# Editing a nanobody against a phage lytic transglycosylase

The surface at issue was a mostly helical patch on phage membrane-bound lytic murein transglycosylase E, from Vibrio. It included the N-terminal helix, the loop after it and parts of neighbouring helices, and it mixed hydrophobic side chains with polar and charged ones.

Target sequence: MPPELVIAVITQESRFEAHAQSPKGAKGLMQLMDINSVGIDPFDVDSNVGRGTALLARLLNQYDDVRLALAAYNAGEGNVRKYGGIPPFKETQHYVSRVVAHYEQLK

Starting nanobody (VHH): EVQLVESGGGLVQPGGSLRLSCAASGRTSSVILMGWYRQAPGKGRELVAGINAYGSTAGYADSVKGRFTISRDNAKNTLYLQMNSLRPEDTAVYYCAFFALNPDNPSNPTYLYWGQGTLVTVSS

Folding the sequences together gives this model.
């Protein structure tokens, strides 16, 4: 897992605000949805970053492609499977583009 | 493998300033996030400020926004917390923490290193 990628994700998701919450209910530094935060306090930094990093690592291993893993992180694996790649959602496409740009800049 | 040593705590009057330092040694190449936490008497430990390992983006607890600044010295492997306009409620033990990737533990792929803490007392 490249540390630069995790840093880029955290920056894009919450800009390092530990109590960030989106209108759709994503929480904490890595913007975990409820299904990804079962058994932890999503506003606890250690737990949030640990769970979010574990999710990202699993997606990278599953897709073996940074852009697909990021699309799955943002839009969900179901949508990546449904559309056979990065879904045609403006939010997801901007998210992938911005995170990849930050990642390449930090490398 | 990362060791953290805080310094700069002390007694200060309300409205005063302190700068905390956290010197890191050991292998820091896998560090992704650094932060300052504090623990006031009778309370839990809370995140005060965080910064990425490259020093480019920082976040703050609402209670300290505009008063505290987290920064990293690129040359010294040192994390700072500049604390201005200190209030009695800022009294706490302040800890620095470094988050690093741990690829050998797939269920928790991060590891958290802590310093020993430095006491800040803001007293009128």
């Amino acid at each position: 897992m490249p540390p630069e990628l995790v840093i880029a994700v955290i920056t894009q998701e919450s800009r390092f605000e530990a109590h960030a919450q989106s209108p759709k209910g994503a929480k904490g530094l890595m913007q975990l949805m409820d299904i990804n935060s079962v058994g932890i306090d999503p506003f606890d930094v250690d737990s949030n970053v640990g769970r979010g990093t574990a999710l990202l690592a699993r997606l990278l291993n599953q897709y073996d492609d940074v852009r697909l893993a990021l699309a799955a992180y943002n839009a969900g694996e179901g949508n990546v499977r449904k559309y056979g790649g990065i879904p045609p959602f403006k939010e997801t496409q901007h998210y992938v583009s911005r995170v990849v740009a930050h990642y390449e800049q930090l490398k | 493998e990362v060791q953290l040593v805080e310094s700069g705590g002390g007694l200060v009057q309300p409205g005063g300033s302190l700068r905390l330092s956290c010197a890191a040694s050991g292998r820091t190449s896998s560090v992704i996030l650094m932060g300052w936490y504090r623990q006031a008497p009778g309370k839990g430990r809370e995140l005060v400020a965080g910064i990425n390992a490259y020093g480019s983006t920082a976040g703050y607890a609402d209670s300290v926004k505009g008063r505290f600044t987290i920064s990293r010295d690129n040359a010294k492997n040192t994390l700072y917390l500049q604390m201005n306009s200190l209030r009695p409620e800022d009294t706490a033990v302040y800890y620095c923490a470094f988050f690093a990737l741990n690829p050998d533990n797939p269920s928790n792929p991060t590891y958290l290193y802590w310093g020993q803490g430095t006491l800040v007392t803001v007293s009128s």

All structures and binding outcomes described here came from computation, and none was measured. Residues are numbered sequentially along each chain, not by an antibody scheme, and CDR1 to CDR3 are the binder's variable loops. A script made each mutant by editing the incumbent, the best design up to that point. The first incumbent was the starting nanobody, which could not be placed on the target with confidence.

## 1. Ile32→Met

The predicted effect of Ile32→Met in CDR1, judged against the incumbent, was a reduction in binding. The edit traded a branched hydrophobic side chain for a longer, more flexible one. Neither design had a reliable pose, so contacts could not explain the loss, and the edit was dropped.

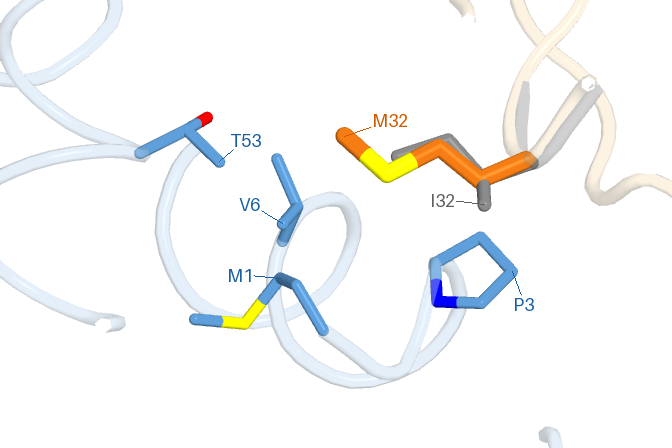
Ile32→Met near target Met1, Pro3, Val6 and Thr53, with the old binder laid onto the new pose (in close-ups, the old side chain is gray, the new one orange and target residues blue). Each close-up shows one of several predicted models, with close polar atoms joined by dashes; the text goes by what most predictions agree on, which may be fewer bonds.

## 2. Ile51→Leu

Computed affinity after Ile51→Leu in CDR2 stood below that of the incumbent. The side chain kept its size and hydrophobicity while its branch point moved. With the binder's placement still uncertain, the cause remained open. Ile51 stayed.

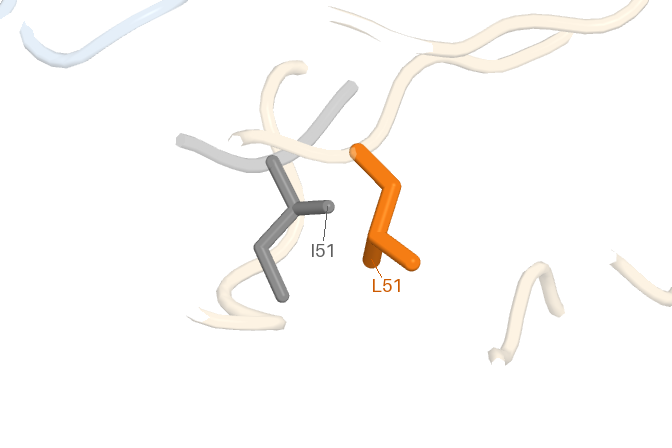
Ile51→Leu, with no target residue near enough to be drawn.

## 3. Phe99→Asp

The Phe99→Asp mutant lost predicted affinity and was set aside. An aromatic ring in CDR3 became a small, negatively charged group. Aspartate is generally costly to bury, but no trustworthy pose showed whether that mattered here.

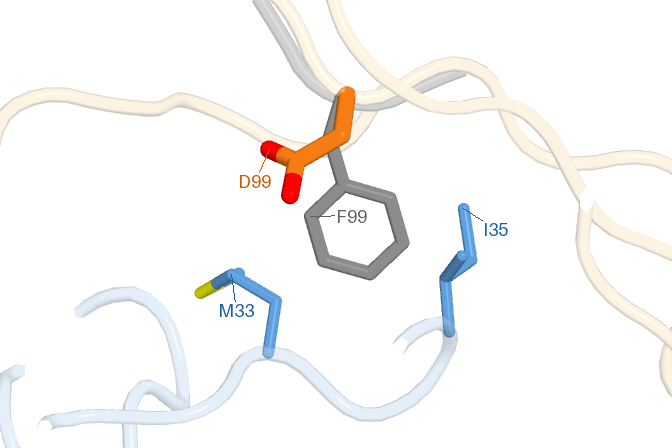
Phe99→Asp near target Met33 and Ile35, with the old binder laid onto the new pose.

## 4. Leu101→Glu

Judged against the incumbent, Leu101→Glu reduced modelled binding. This edit also put an acid in place of a hydrophobic CDR3 residue. The interface was unresolved before and after, leaving the result unexplained, and leucine was retained.

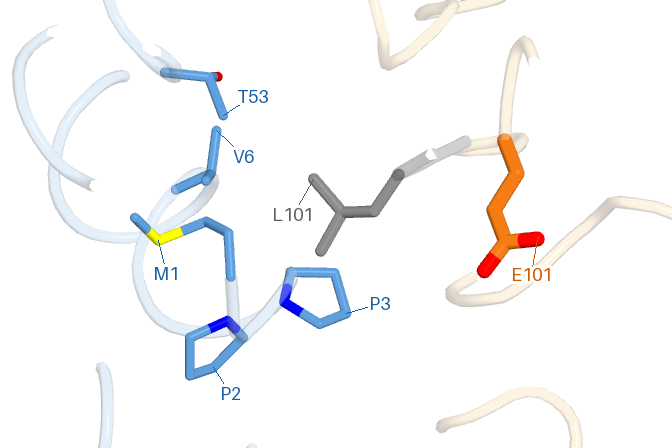
Leu101→Glu with target Met1, Pro2, Pro3, Val6 and Thr53.

## 5. Ser29→Asp, Ser30→Ala and Tyr54→Asp

After Ser29→Asp and Ser30→Ala in CDR1 and Tyr54→Asp in CDR2, predicted affinity fell below the incumbent's. Together the edits added negative charge and removed an aromatic ring. No dependable pose emerged, and no single edit could be blamed. All were discarded.

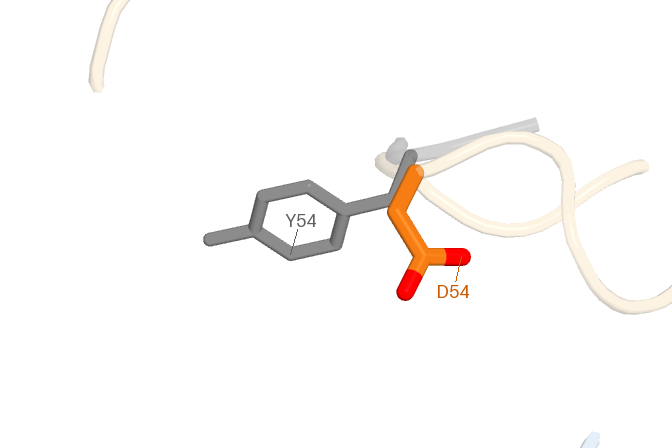
Tyr54→Asp, with the old binder laid onto the new pose and no target residue close enough to draw.

## 6. Gly55→Pro, Ser56→Asp and Phe99→Tyr

The mutant combining Gly55→Pro and Ser56→Asp in CDR2 with Phe99→Tyr in CDR3 lost computed affinity. Proline restricted the backbone, aspartate added a charge and tyrosine added a hydroxyl. Their effects could not be separated or traced to reliable contacts, and the incumbent stood.

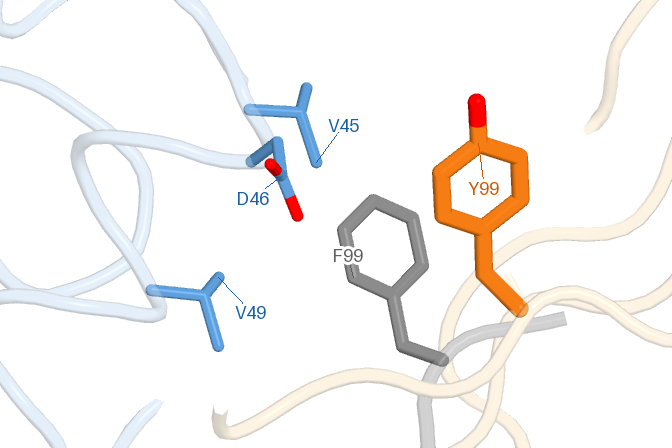
Phe99→Tyr with target Val45, Asp46 and Val49.

## 7. Asn52→His, Thr57→Val and Pro109→Phe

The joint effect of Asn52→His and Thr57→Val in CDR2 and Pro109→Phe in CDR3 was a reduction in predicted binding. The set brought in bulkier rings and removed a hydroxyl. The binding geometry remained too doubtful to supply a reason, and none of the edits was kept.

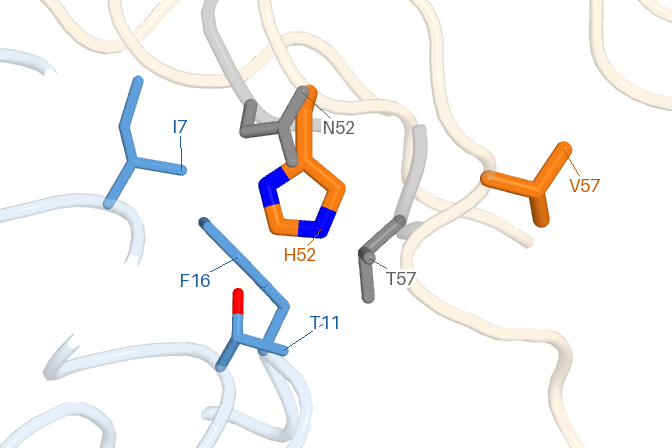
Asn52→His and Thr57→Val with target Ile7, Thr11 and Phe16.

## 8. Leu112→Thr

Predicted affinity after Leu112→Thr in CDR3 stood above that of the incumbent. Whereas the leucine design had no settled placement, this mutant did, and its Thr112 formed a hydrogen bond to target Asp46.

A hydroxyl can donate a hydrogen bond to a carboxylate, which leucine's side chain cannot do. That pairing plausibly helped to locate CDR3 on the target. The mutant became the incumbent, and Thr112 was carried forward.

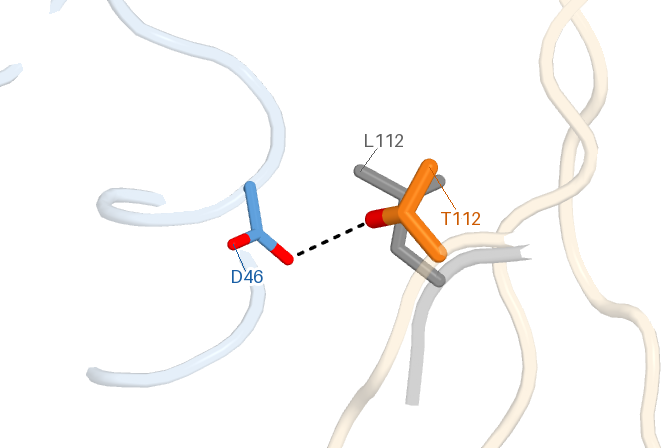
Leu112→Thr with target Asp46.

## 9. Ile32→Val

The Ile32→Val mutant lost modelled affinity. Both side chains rested against target Pro3, Val6 and Ile7 on the N-terminal helix. Elsewhere, binder Tyr54 gained contact with target Glu4, while binder Thr110 lost a hydrogen bond to target Asp46.

Valine is one carbon smaller and may have filled the hydrophobic patch less fully, though the lost hydrogen bond could also have contributed. The incumbent kept Ile32.

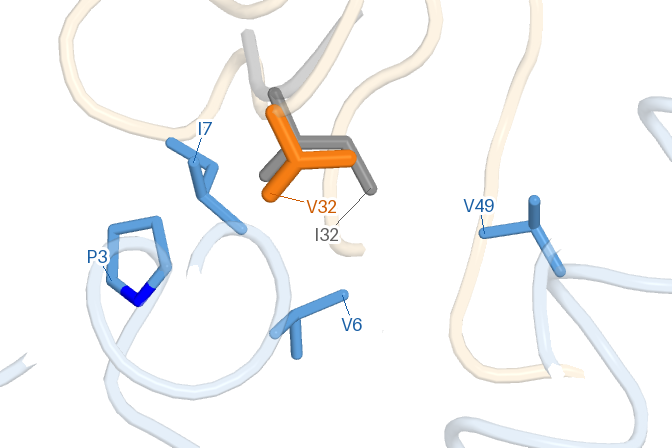
Ile32→Val with target Pro3, Val6, Ile7 and Val49.

## 10. Tyr54→Asp

The effect of Tyr54→Asp alone was a large reduction in predicted binding. In the incumbent, this CDR2 tyrosine lay against target Ile7 and Leu106. With aspartate there, the binder could no longer be positioned reliably.

A broad ring suits such hydrophobic neighbours, whereas a short carboxylate covers them poorly and prefers water. That mismatch was the likely cause, perhaps compounded by repulsion from nearby target Glu4. Tyr54 stayed.

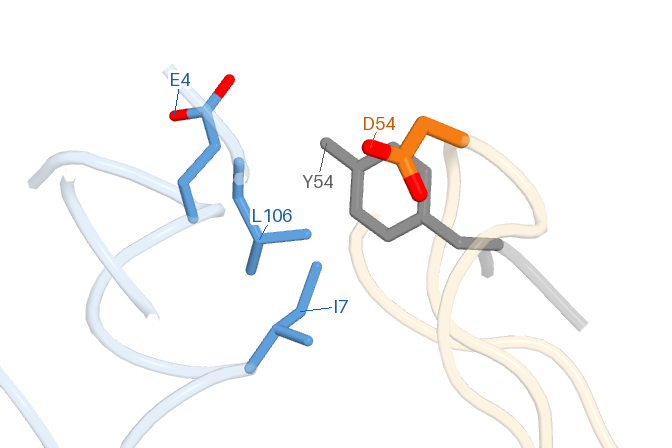
Tyr54→Asp with target Glu4, Ile7 and Leu106.

## 11. Ala53→Pro

Computed affinity after Ala53→Pro in CDR2 stood far above the incumbent's. Alanine had only grazed target Ile7, while proline sat firmly against it. Binder Asn52 gave up its own contact with that isoleucine, and binder Leu33 gained one with target Leu29.

Proline adds compact hydrophobic surface and limits backbone motion, so it may have both improved the fit and steadied the loop. Pro53 joined Thr112 in the new incumbent.

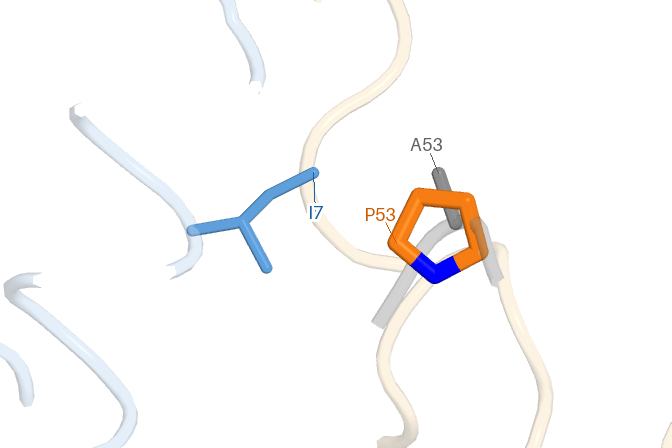
Ala53→Pro with target Ile7.

## 12. Ser30→Asp, Ile32→Val and Phe99→Leu

The mutant carrying Ser30→Asp and Ile32→Val in CDR1 and Phe99→Leu in CDR3 gained predicted affinity. Asp30, like the serine before it, only brushed target Pro3, and Val32 kept isoleucine's contacts with target Pro3, Val6 and Ile7. Phe99 had lain against target Val45 and Asp46, whereas Leu99 met Asp46 and Val49. Binder Thr110 also gained contact with target Gly50.

Leucine may have let CDR3 settle more closely on this helix, but no mutant isolated it. Valine alone had been unfavorable in an earlier incumbent, so it may have been offset by its partners or suited to the changed background. All three edits were carried forward, with the credit belonging to the set.

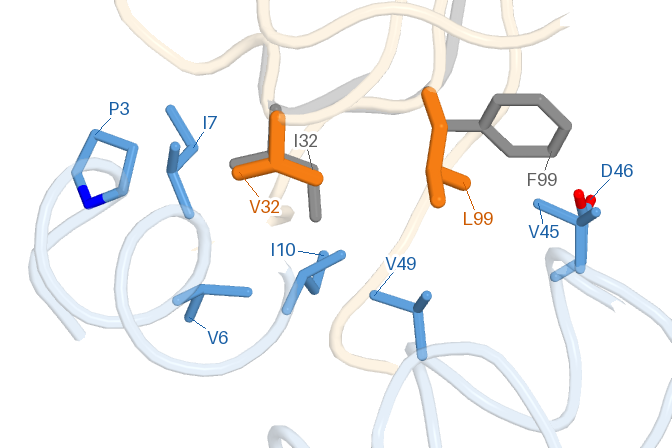
Ile32→Val and Phe99→Leu with target Pro3, Val6, Ile7, Ile10, Val45, Asp46 and Val49.

## 13. Gly50→Lys

Judged against the incumbent, Gly50→Lys in the binder's CDR2 sharply reduced expected binding. Glycine had made only glancing contact with target Phe16. Lysine reached target Glu17 and Ala18, but binder Leu33 switched from target Leu29 to Val45. In the binder's framework, Leu47 lost contact with target Val45, and Tyr60 lost its backbone hydrogen bond to target Glu17.

A long, charged side chain probably could not fit without disturbing its neighbours, so its new contacts came at the expense of existing ones. Glycine was retained.

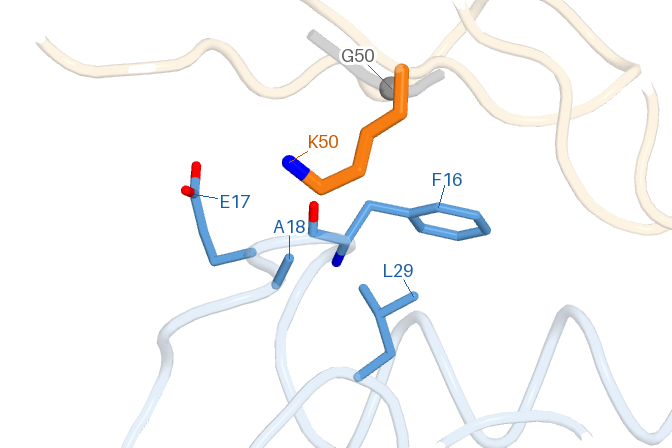
Binder Gly50→Lys with target Phe16, Glu17, Ala18 and Leu29.

## 14. Asn52→Ile, Thr57→Ile and Gly59→Tyr

After the CDR2 edits Asn52→Ile, Thr57→Ile and Gly59→Tyr, modelled affinity stood far below the incumbent's. The original residues had faced a target loop: Asn52 met Phe16, Thr57 met Arg15 and Phe16, and Gly59 skimmed Arg15, Phe16 and Glu17.

The mutant adopted a different pose. Ile52 lay against target Pro3, Val6 and Ile7, Ile57 against target Val49 and Thr53, and Tyr59 against target Met1, Pro2 and Pro3. The added hydrophobic bulk may have been incompatible with the earlier arrangement, although no one edit could be held responsible. The set was dropped.

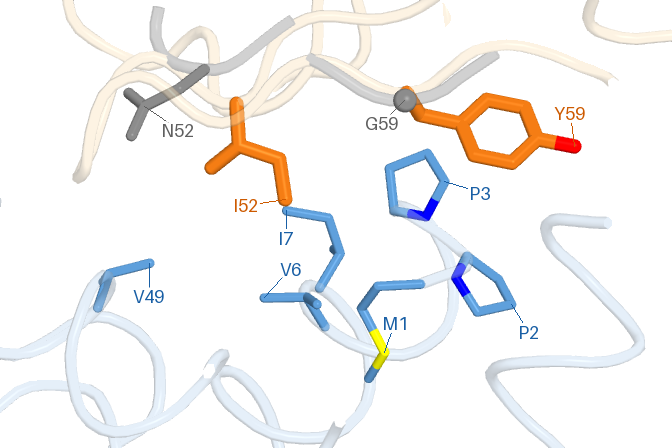
Asn52→Ile and Gly59→Tyr near target Met1, Pro2, Pro3, Val6, Ile7 and Val49, with the old binder laid onto the new pose.

## 15. Pro53→Phe

The Pro53→Phe mutant lost a great deal of predicted affinity. In the incumbent, proline nestled against target Ile7 and Phe16, but the larger phenylalanine made only marginal contact with Ile7. Binder Asn52 regained target Ile7, and binder Tyr54 formed a hydrogen bond to target Glu4. Meanwhile, binder Leu33 lost target Leu29, and binder Tyr60 lost its backbone hydrogen bond to target Glu17.

Since both alanine and phenylalanine fared much worse than proline, this CDR2 position seemed to reward shape and backbone restraint more than sheer size. Pro53 stayed.

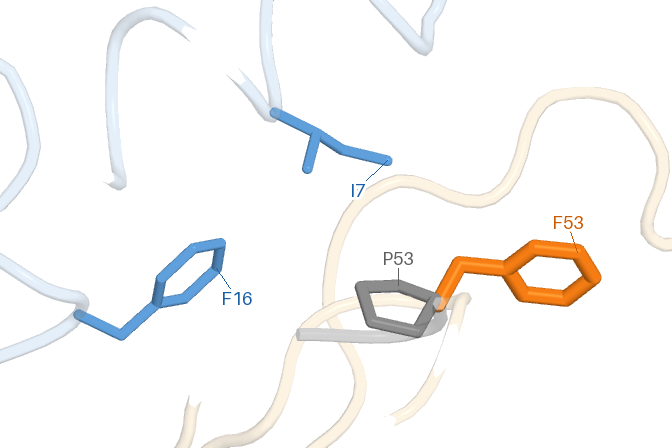
Pro53→Phe with target Ile7 and Phe16.

## 16. Val32→Lys

The computed effect of Val32→Lys in CDR1 was a large reduction in binding. Valine had covered target Pro3, Val6 and Ile7, and the lysine mutant had no credible pose. Those hydrophobic side chains offer no partner for a charge, so burying lysine there would probably have been costly. The edit was not kept.

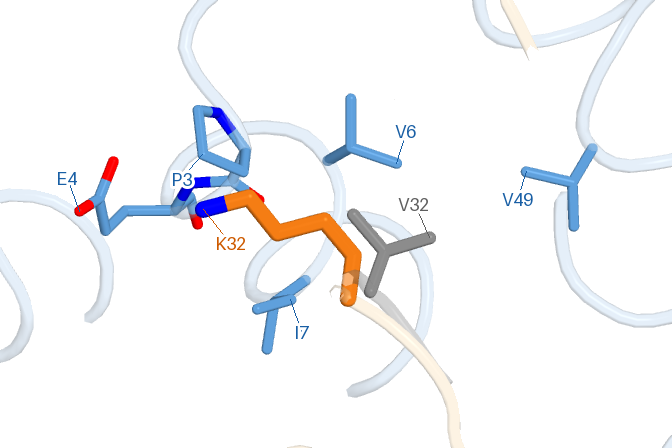
Val32→Lys near target Pro3, Glu4, Val6, Ile7 and Val49, with the mutant laid onto the earlier design's pose.

## The final design

The best design overall was mutant 12, which carried Ser30→Asp, Ile32→Val, Ala53→Pro, Phe99→Leu and Leu112→Thr. Its predicted binding was far better than the starting nanobody's, and its interface was modelled with confidence.

Final sequence: EVQLVESGGGLVQPGGSLRLSCAASGRTSDVVLMGWYRQAPGKGRELVAGINPYGSTAGYADSVKGRFTISRDNAKNTLYLQMNSLRPEDTAVYYCAFLALNPDNPSNPTYTYWGQGTLVTVSS

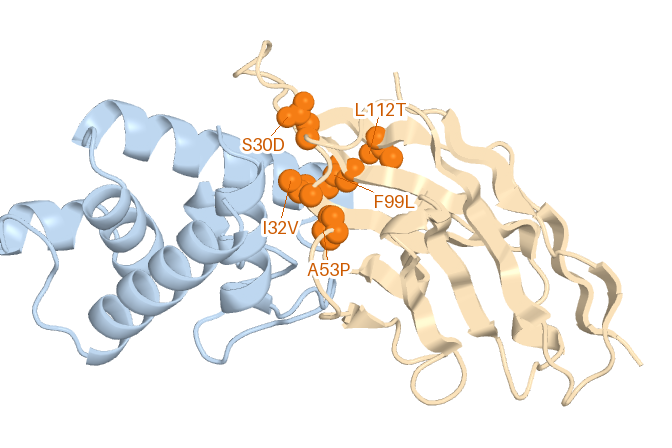
The whole final complex, with the target pale blue, the binder pale orange and side chains that differ from the start as orange spheres.

## What this target wants from a binder

The predictions favored close hydrophobic cover of the target's N-terminal helix. That meant proline at binder position 53, against target Ile7 and neighbouring Phe16, and tyrosine at 54, against target Ile7 and Leu106. Binder position 32 suited a branched aliphatic residue over target Pro3, Val6 and Ile7, with isoleucine ahead of valine in the only direct comparison. Binder Leu101 extended this cover to target Met1, Pro3 and Val6.

On the helix bearing target Asp46, they favored threonine at binder position 112, apparently as a hydrogen-bond partner for that acid. Binder Leu99 lay against target Asp46 and Val49, while binder Pro109 and Thr110 together covered target Val49, Gly50, Thr53 and Ala54, though their separate contributions were not established.

Opposite the target loop from Arg15 to Ala18, they favored keeping small or polar binder residues: Gly50 and, as a group, Asn52, Thr57 and Gly59. Nearby, binder Leu33 met target Phe16 and Leu29. The framework took part too, with Leu47 against target Val45, and with Tyr60 and Lys65 engaging target Glu17 through a backbone hydrogen bond and a salt bridge, respectively.

The predictions argued most strongly against lysine at binder position 32 or 50, aspartate at 54, a large aromatic ring at 53, and hydrophobic bulk added at 52, 57 and 59 together. Acids at 99 and 101 were also disfavored, although only in designs whose poses were uncertain.